Designing a nanobody against a Vibrio iron-binding protein

The target is the iron-binding protein of a Vibrio ferric iron ABC transporter, possibly a single domain of it. Every structure and effect on binding described here comes from computation, not experiment.

Target sequence: MCFNEAVAKQLDLPKPTSWEDLTNPVYQGHIAMPNPASSGTGYMQVSAWLQNMGEDKGWDYMADLHKNIAHYTHSGSKPCVQAGMGEVAIGISMASRGAKLKTQGAPLAVITPEGIGWESEAVG

Starting nanobody: EVQLVESGGGLVQAGGSLGLSCSASGLTVTINTMGWYRQAPGKQREFVARILIDGSTKYADTVKGRFTISRDNAKNTVYLQMNSLKPEDTAVYYCSSADSDDNFYWGQGTLVTVSS

Modelled complex:
């Protein structure tokens, strides 16, 4: 996920350390996510949550997360871009998207919570 | 080939006004999110304002009511009108943009100095 440290400081938002942290009501209206129905990135993220949490907990997690989503995007790249532009504090996307934007100077931290289970290289 | 070029920075007295411009080339300001950040000496860069494709705006609390972001499609330019300026508004102001292909752009910045 992409975390805009400048906007988060201005909004007094904590830096998340897990996917479950994003269900904290403090994030309400501050998260963008790719729509799984229209985006391969969104579909893969749902699949990763279901695989890692199990189907029951994964769907419960997404129901809770939905309460904090400001909007769903048509493109998997837009959430991190929107975070970089200050539209949201958090953009859910692939780490490579956040890393690209950070290299381009966006005020983003790239957070890869729970690296075990979907990318063994990321857990290092 | 995307370039954002800020202009209009300078020295202004506290309580004064100053208008910044950001000329864009290689992208269209009405179909991309446009924004402004600023960075005071020795401080972290902070969000100032942004304007979405639909024209909706958002401002940092520290500038709300004093600053206005706008755009001109014909000139492909984004503006930041700064009124009631304070010494704490002294910073380098950066234009920013992001496109639908995951590219993020900054300008080189323009210095605004507000003297008391």
């Amino acid at each position: 996920m992409c975390f805009n440290e400048a906007v988060a400081k201005q909004l007094d938002l904590p830096k998340p350390t897990s996917w479950e942290d994003l269900t904290n009501p403090v994030y309400q209206g501050h998260i963008a996510m790719p729509n799984p129905a229209s985006s391969g990135t969104g579909y893969m993220q749902v699949s990763a949550w279901l695989q890692n949490m199990g189907e029951d907990k994964g769907w419960d997690y997404m129901a809770d997360l939905h309460k904090n989503i400001a909007h769903y995007t048509h493109s998997g790249s837009k959430p991190c871009v929107q975070a970089g532009m200050g539209e949201v504090a958090i953009g859910i996307s692939m780490a490579s998207r956040g890393a690209k934007l950070k290299t381009q100077g966006a005020p983003l931290a790239v957070i890869t919570p729970e690296g075990i289970g979907w990318e063994s290289e990321a857990v290092g | 080939e995307v370039q954002l070029v800020e202009s209009g920075g300078g020295l202004v007295q506290a309580g004064g006004s100053l208008g910044l411009s950001c000329s864009a080339s290689g992208l269209t300001v009405t179909i991309n999110t446009m924004g402004w950040y600023r960075q005071a000496p020795g401080k972290q860069r902070e969000f100032v304002a942004r304007i979405l494709i639909d024209g909706s705006t958002k401002y940092a609390d520290t500038v709300k009511g004093r600053f206005t972001i706008s755009r001109d499609n014909a000139k492909n330019t984004v503006y930041l009108q700064m009124n009631s300026l304070k010494p704490e508004d002294t910073a380098v102001y950066y234009c920013s943009s992001a496109d639908s292909d995951d590219n993020f752009y900054w300008g080189q910045g323009t210095l605004v100095t507000v003297s008391s």

Residues are numbered sequentially along each chain, not by an antibody scheme. The starting binder gathers Thr33 from CDR1 and Ser96, Ala98 and Phe104 from CDR3 around the target's helical Met85. Also in CDR3, Asp102 and Asn103 hydrogen-bond to target helices, while Leu52 in CDR2 rests on target Glu87. Framework residues Tyr37, Phe47 and Trp106 extend the interface.

Each round alters the working design, the best so far, and is compared with it. Replacements carry forward only where stated.

Round 1. Problem: Might changing aspartate 99 to serine, serine 100 to glycine and asparagine 103 to aspartate be expected to weaken binding? Solution: Yes, poorer binding is expected, and no reliable pose emerges. Of these CDR3 residues, Asp99 has no lasting contact and Ser100 only brushes target Lys78, but Asn103 hydrogen-bonds to target Lys100 and Gln104. Aspartate cannot donate a hydrogen bond and glycine may loosen the loop, though neither is tested alone.

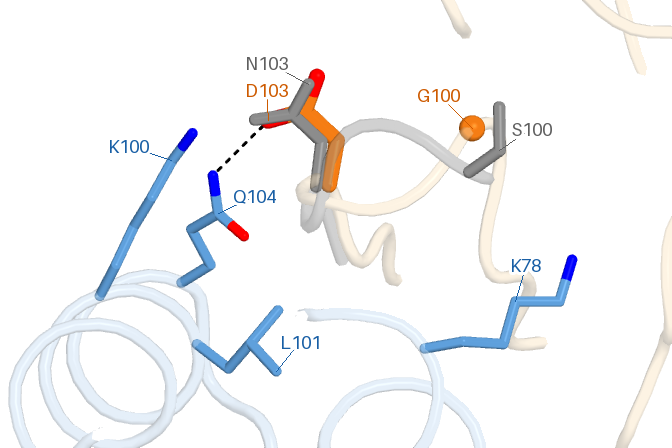
Asparagine 103 to aspartate and serine 100 to glycine near target Lys78, Lys100 and Gln104, with old side chains gray, new ones orange and target residues blue. Only one of the repeated predictions is pictured each time, with dashes for its possible hydrogen bonds; the discussion ignores those that don't recur across predictions.

Round 2. Problem: Would lysine 58 to glutamate, aspartate 102 to glutamate and phenylalanine 104 to tryptophan hurt the binder's grip? Solution: Yes, predicted binding weakens, and placement becomes uncertain. Lys58 in CDR2 lies near target Glu87, which could repel a glutamate. Asp102 bonds to target Ser77 and Phe104 fits between target Met85 and Ala106, so larger side chains might crowd either site.

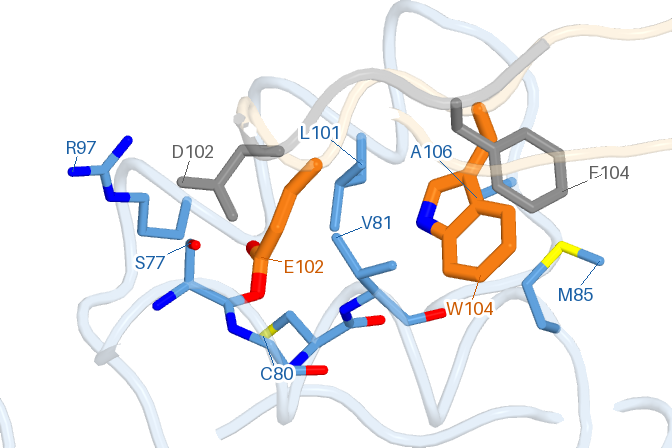
Phenylalanine 104 to tryptophan and aspartate 102 to glutamate, overlaid on the earlier pose, with target Ser77, Met85 and Ala106.

Round 3. Problem: Does glycine 35 to serine leave predicted binding unchanged? Solution: No, it goes down. Gly35 in CDR1 just grazes target Met85, and the serine variant has no dependable pose. Even a small side chain may take space the methionine needs.

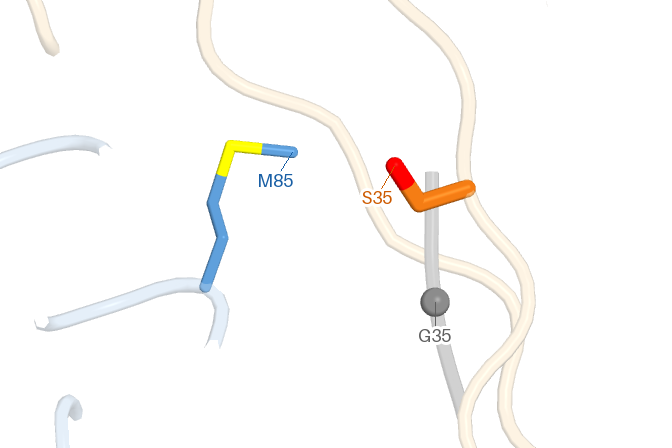
Glycine 35 to serine beside target Met85.

Round 4. Problem: Does a variant with isoleucine 31 to leucine, leucine 52 to serine and asparagine 103 to aspartate outperform the working design? Solution: No, it is predicted to underperform and cannot be placed confidently. Ile31 in CDR1 has no stable contact to lose. Serine offers less surface than Leu52 for covering target Glu87, and Asn103's hydrogen bonds are again at stake, but these effects cannot be separated.

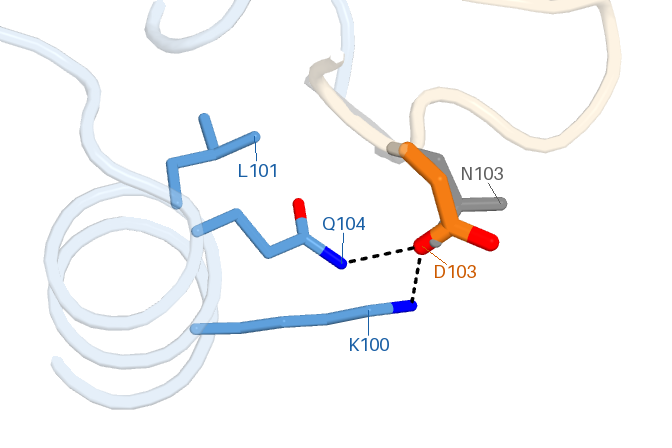
Asparagine 103 to aspartate near target Lys100, Leu101 and Gln104.

Round 5. Problem: What is the expected affinity change for glycine 35 to leucine? Solution: A decrease, again without a trustworthy pose. Leucine might seem a natural partner for target Met85, yet it loses as serine does. This suggests that space matters more than polarity here.

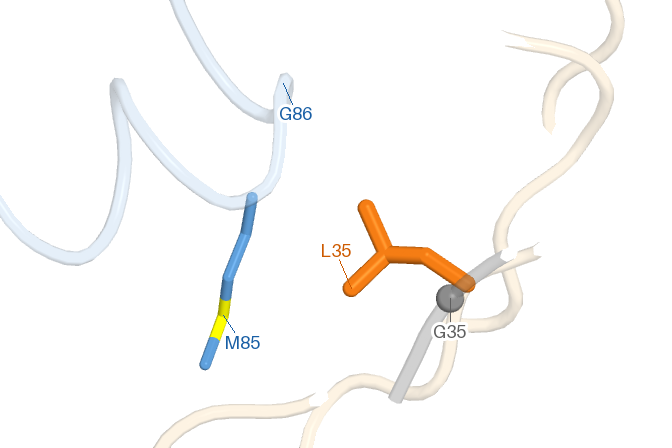
Glycine 35 to leucine beside target Met85 and Gly86.

Round 6. Problem: Can glycine 35 to serine, aspartate 102 to phenylalanine and phenylalanine 104 to leucine be regarded as beneficial together? Solution: No, the set is predicted to be detrimental, leaving the pose unresolved. Phenylalanine cannot make Asp102's hydrogen bond to target Ser77, and leucine offers less packing surface than Phe104. However, Ser35 is unfavorable alone, so little can be concluded about its companions.

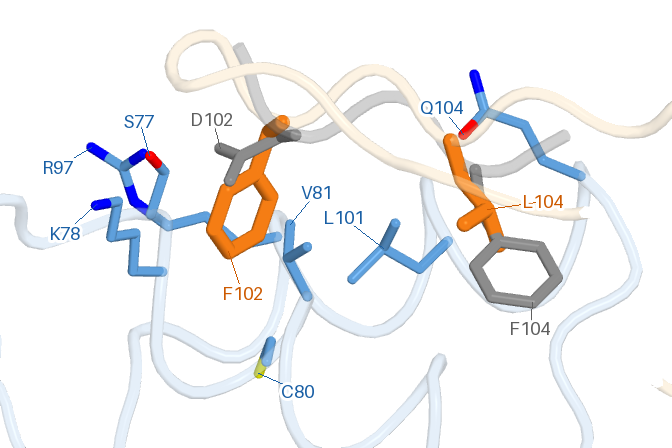
Aspartate 102 to phenylalanine and phenylalanine 104 to leucine near target Ser77, Val81 and Leu101.

Round 7. Problem: Might the serine 97 to leucine variant be expected to bind more poorly? Solution: No, it should bind far better, and it becomes the working design. Either side chain at this CDR3 position only skims target Met85. Elsewhere, binder Phe104 gains packing against target Gln104, while binder Leu52 and Asp101 lose contacts with target Glu87 and Lys100, respectively. These shifts do not explain so large a gain; leucine may act through the loop's shape.

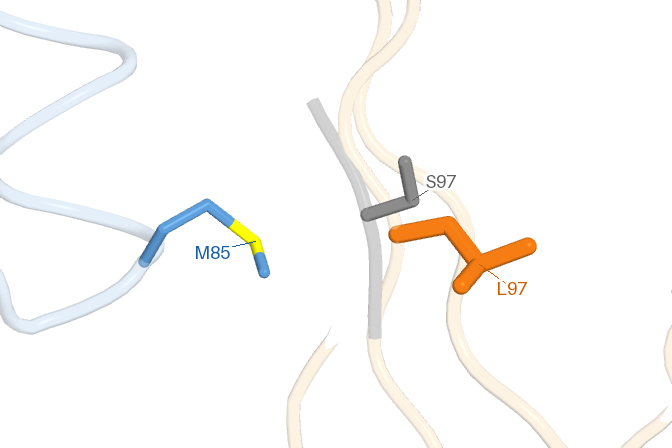
Serine 97 to leucine near target Met85.

Round 8. Problem: Would arginine 50 to aspartate, serine 96 to phenylalanine and phenylalanine 104 to lysine hurt the binder's grip? Solution: Yes, modelled binding is far weaker, with no convincing pose. Position 50 in CDR2 is close to target Glu87, an awkward neighbor for aspartate. Ser96 and Phe104 both press on target Met85, where added bulk or a buried charge could be costly. Any of the three might contribute.

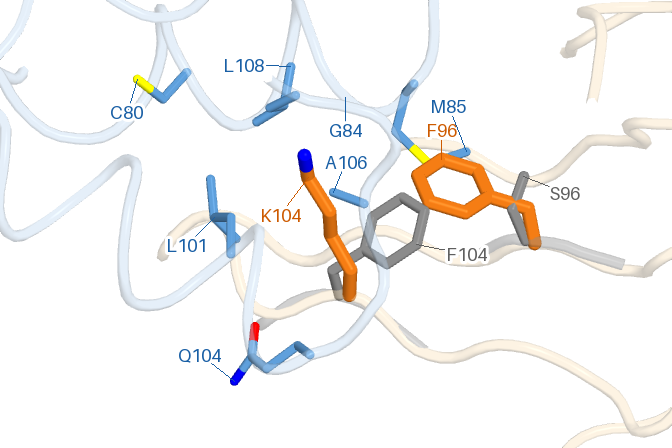
Phenylalanine 104 to lysine and serine 96 to phenylalanine, overlaid on the earlier pose, with target Gly84, Met85 and Leu101.

Round 9. Problem: With Leu97 in place, does glycine 35 to serine leave predicted binding unchanged? Solution: No, it falls sharply. Glycine's light touch on target Met85 again gives way to an uncertain pose, reinforcing the inference that this position has no room to spare.

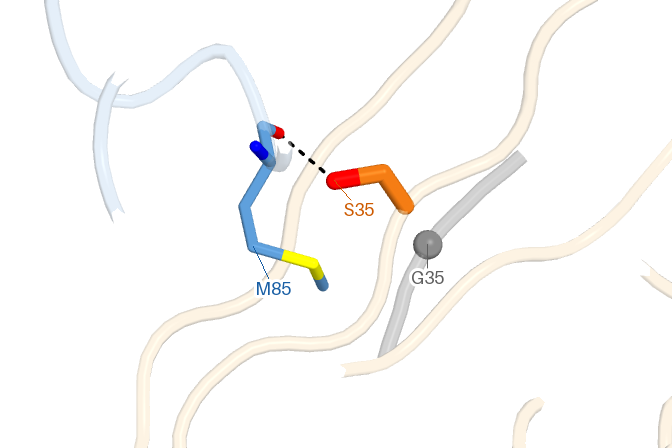
Glycine 35 to serine next to target Met85.

Round 10. Problem: Does the phenylalanine 104 to asparagine variant outperform the working design? Solution: No, it is predicted to underperform by a wide margin. The ring lies against target Gly84, Met85, Gln104, Gly105 and Ala106, whereas the asparagine variant finds no reliable pose. A short polar side chain probably cannot fill this largely nonpolar hollow.

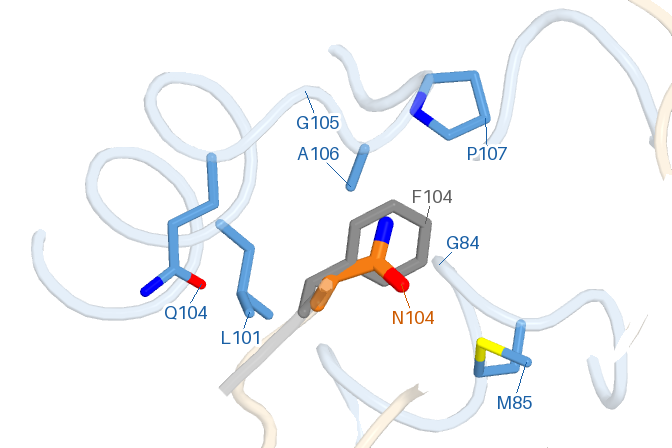
Phenylalanine 104 to asparagine, overlaid on the earlier pose, with target Gly84, Met85, Gln104 and Ala106.

Round 11. Problem: What is the expected affinity change for aspartate 102 to glycine? Solution: A large decrease. In the working design, Asp102 hydrogen-bonds to target Ser77, forms a salt bridge with Lys78 and rests against Val81. Glycine manages only faint contact with target Val81, Leu101 and Gln104. The aspartate appears to anchor CDR3, and glycine's flexibility may add to the cost.

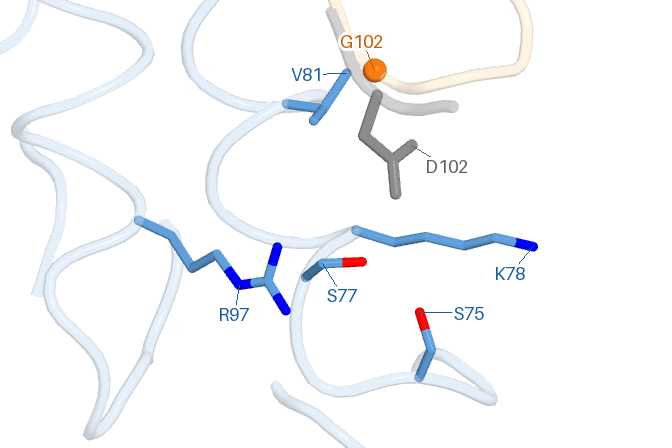
Aspartate 102 to glycine near target Ser77, Lys78 and Val81.

Round 12. Problem: Can threonine 33 to glycine be regarded as beneficial for engaging the target? Solution: No, it is computed to be detrimental. Threonine sits against target Met85, which glycine scarcely reaches. Binder Ser96 also loses its packing on Met85, and Phe104 its packing on target Gln104, suggesting that Thr33 helps seat the surrounding interface.

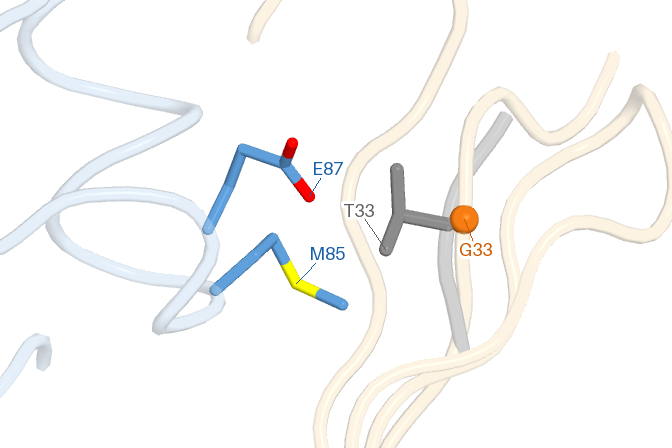
Threonine 33 to glycine near target Met85 and Glu87.

Round 13. Problem: Might the arginine 50 to leucine variant be expected to bind more poorly? Solution: No, it should bind better, and it becomes the working design. Despite its complementary charge, arginine only brushes target Glu87 and Met85. Leucine packs against target Gly86 and Glu87, and binder Tyr37 gains contact with Met85. A close nonpolar fit seems worth more here than a loosely placed charge.

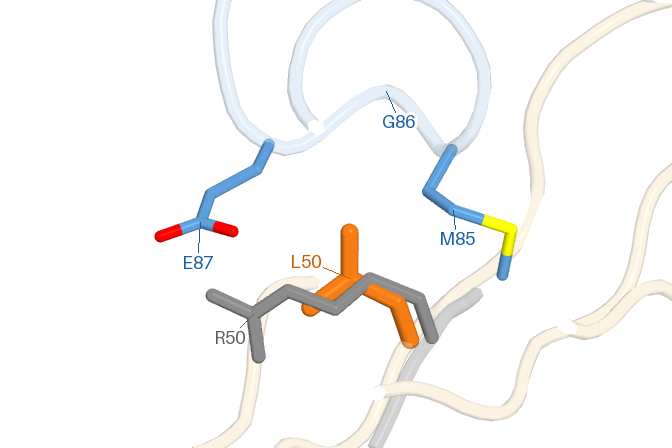
Arginine 50 to leucine beside target Met85, Gly86 and Glu87.

Round 14. Problem: Would threonine 33 to asparagine, serine 100 to proline and aspartate 101 to phenylalanine hurt the binder's grip? Solution: Yes, weaker binding is predicted. Asn33 keeps the packing on target Met85 and Pro100 still grazes target Lys78, while Phe101 loses aspartate's slight contact with target Lys100. Binder Leu50 shifts its packing from target Gly86 to Met85. These small differences identify no clear cause.

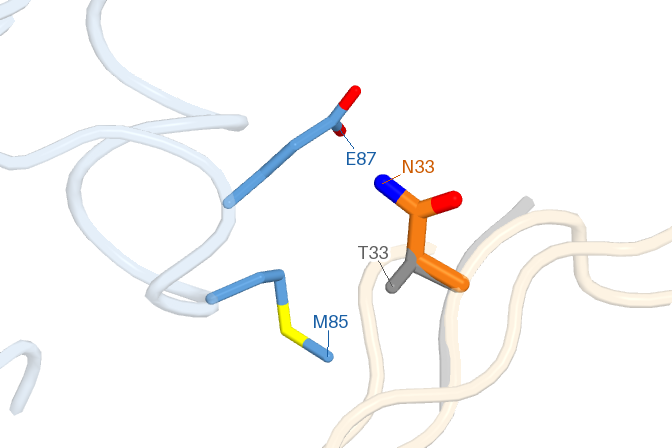
Threonine 33 to asparagine near target Met85 and Glu87.

Round 15. Problem: Do asparagine 32 to glutamate, isoleucine 53 to leucine and phenylalanine 104 to methionine leave predicted binding unchanged? Solution: No, it goes up, and all three enter the working design. In CDR1, Glu32 turns a glancing contact with target Lys78 into a salt bridge. Position 53 in CDR2 stays without steady contact. Flexible, nonpolar Met104 keeps target Gly84, Met85 and Ala106 and reaches Leu101, giving up Gln104 and Gly105. Binder Arg45, Asp102 and Trp106 gain hydrogen bonds, although Asn103 loses one and Asp102 leaves target Val81. No single replacement can take the credit.

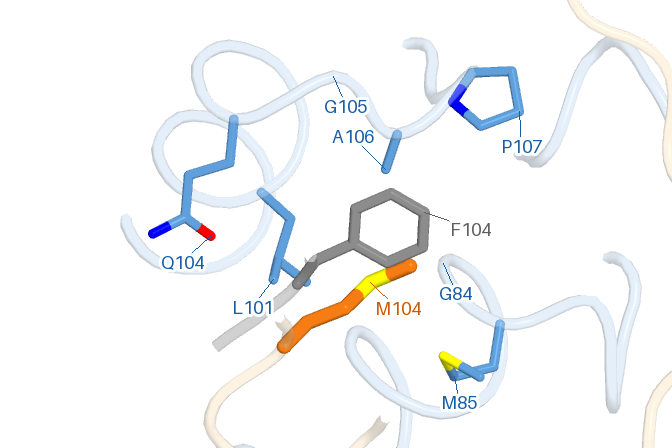
Phenylalanine 104 to methionine among target Gly84, Met85, Leu101 and Ala106.

Round 16. Problem: Does the leucine 97 to serine variant outperform the working design? Solution: No, they are predicted to perform alike, and leucine stays. Both residues make only marginal contact with target Met85. Leucine's earlier advantage thus depends on context; perhaps the later replacements now stabilize the same arrangement.

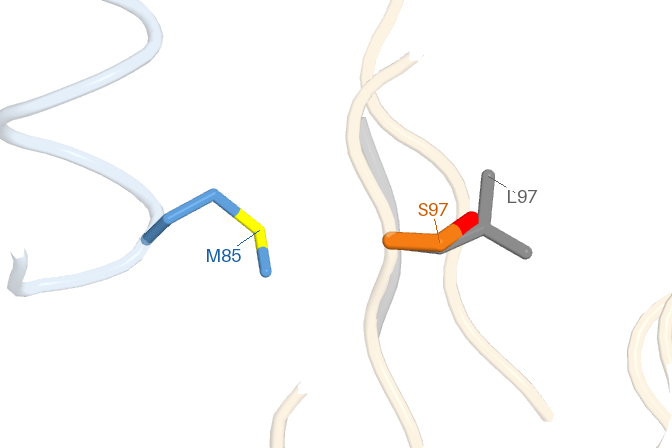
Leucine 97 to serine near target Met85.

Round 17. Problem: What is the expected affinity change for leucine 52 to phenylalanine, alanine 98 to threonine and aspartate 102 to phenylalanine? Solution: A decrease. Phe52 packs on target Glu87, as leucine does in the working design, and Thr98 adds target Val81 to its Met85 contact. Phe102 still lies against target Lys78 but forfeits the salt bridge and the hydrogen bonds to target Ser75 and Ser77. That loss is a plausible cause, consistent with round 11, though other contacts also shift.

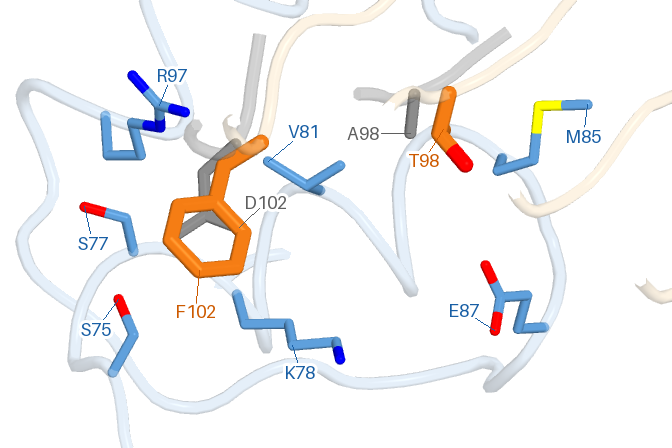
Aspartate 102 to phenylalanine and alanine 98 to threonine near target Ser75, Ser77, Lys78, Val81 and Met85.

Round 18. Problem: Can leucine 50 to arginine be regarded as beneficial? Solution: No, the model finds it detrimental. Packing against target Gly86 and Glu87 fades to light contact, and binder Tyr37 loses its packing on target Met85. Binder Thr33 gains a hydrogen bond to Glu87, apparently too little to compensate. This reversal supports round 13.

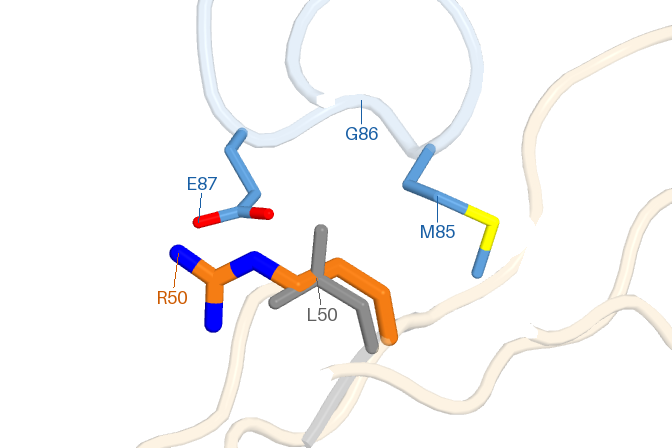
Leucine 50 to arginine beside target Met85, Gly86 and Glu87.

Round 19. Problem: Might threonine 33 to leucine, serine 96 to tyrosine and asparagine 103 to glutamine be expected to weaken binding? Solution: Yes, far poorer binding is expected. Leu33 and Tyr96 keep the packing on target Met85, Tyr96 adds a hydrogen bond to its backbone, and Gln103 bonds to target Gln104. Binder Asp102, however, loses packing on target Ser77. The contacts hardly account for the drop, though crowding around Met85 is possible.

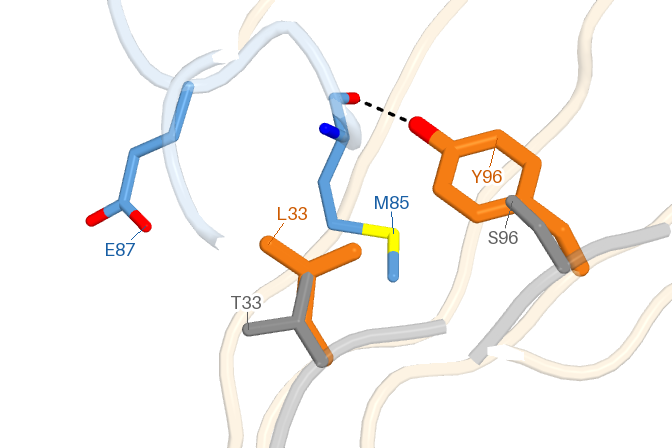
Threonine 33 to leucine and serine 96 to tyrosine near target Met85 and Glu87.

The best design overall comes from round 15 and carries Glu32, Leu50, Leu53, Leu97 and Met104. It has a confidently modelled interface and is predicted to bind far better than the starting nanobody.

Final nanobody: EVQLVESGGGLVQAGGSLGLSCSASGLTVTIETMGWYRQAPGKQREFVALILLDGSTKYADTVKGRFTISRDNAKNTVYLQMNSLKPEDTAVYYCSLADSDDNMYWGQGTLVTVSS

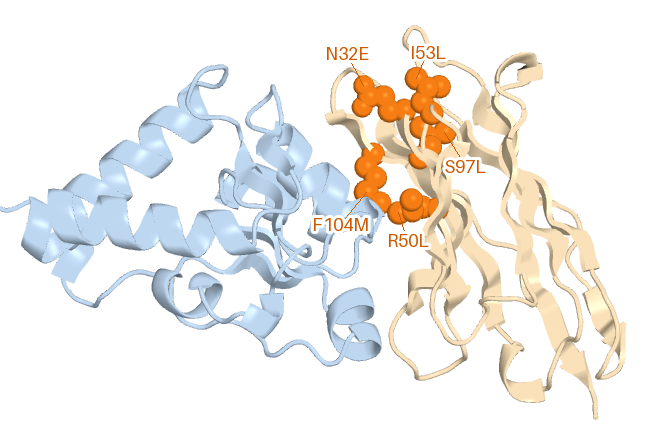
The final complex, with the target pale blue, the binder pale orange and side chains that differ from the start as orange spheres.

The predictions favor a binder that encloses target Met85 without crowding it, using glycine at 35, threonine at 33, small residues at 96 and 98, and a sizeable nonpolar side chain, methionine or phenylalanine, at 104. They favor aspartate at 102 for target Ser75, Ser77 and Lys78, with glutamate at 32 as a plausible second partner for that lysine. Against target Gly86 and Glu87, leucine at 50 is preferred to arginine. Leucine at 97 helps in one setting and is dispensable in another. Framework Tyr37, Arg45, Phe47 and Trp106 also carry the modelled interface, though none is varied.

The computed results argue against adding a side chain at 35, stripping the one at 33 or 102, or putting a short polar residue at 104. Aromatic bulk at 96 and aspartate at 103 are also suspect, although both appear only alongside other replacements.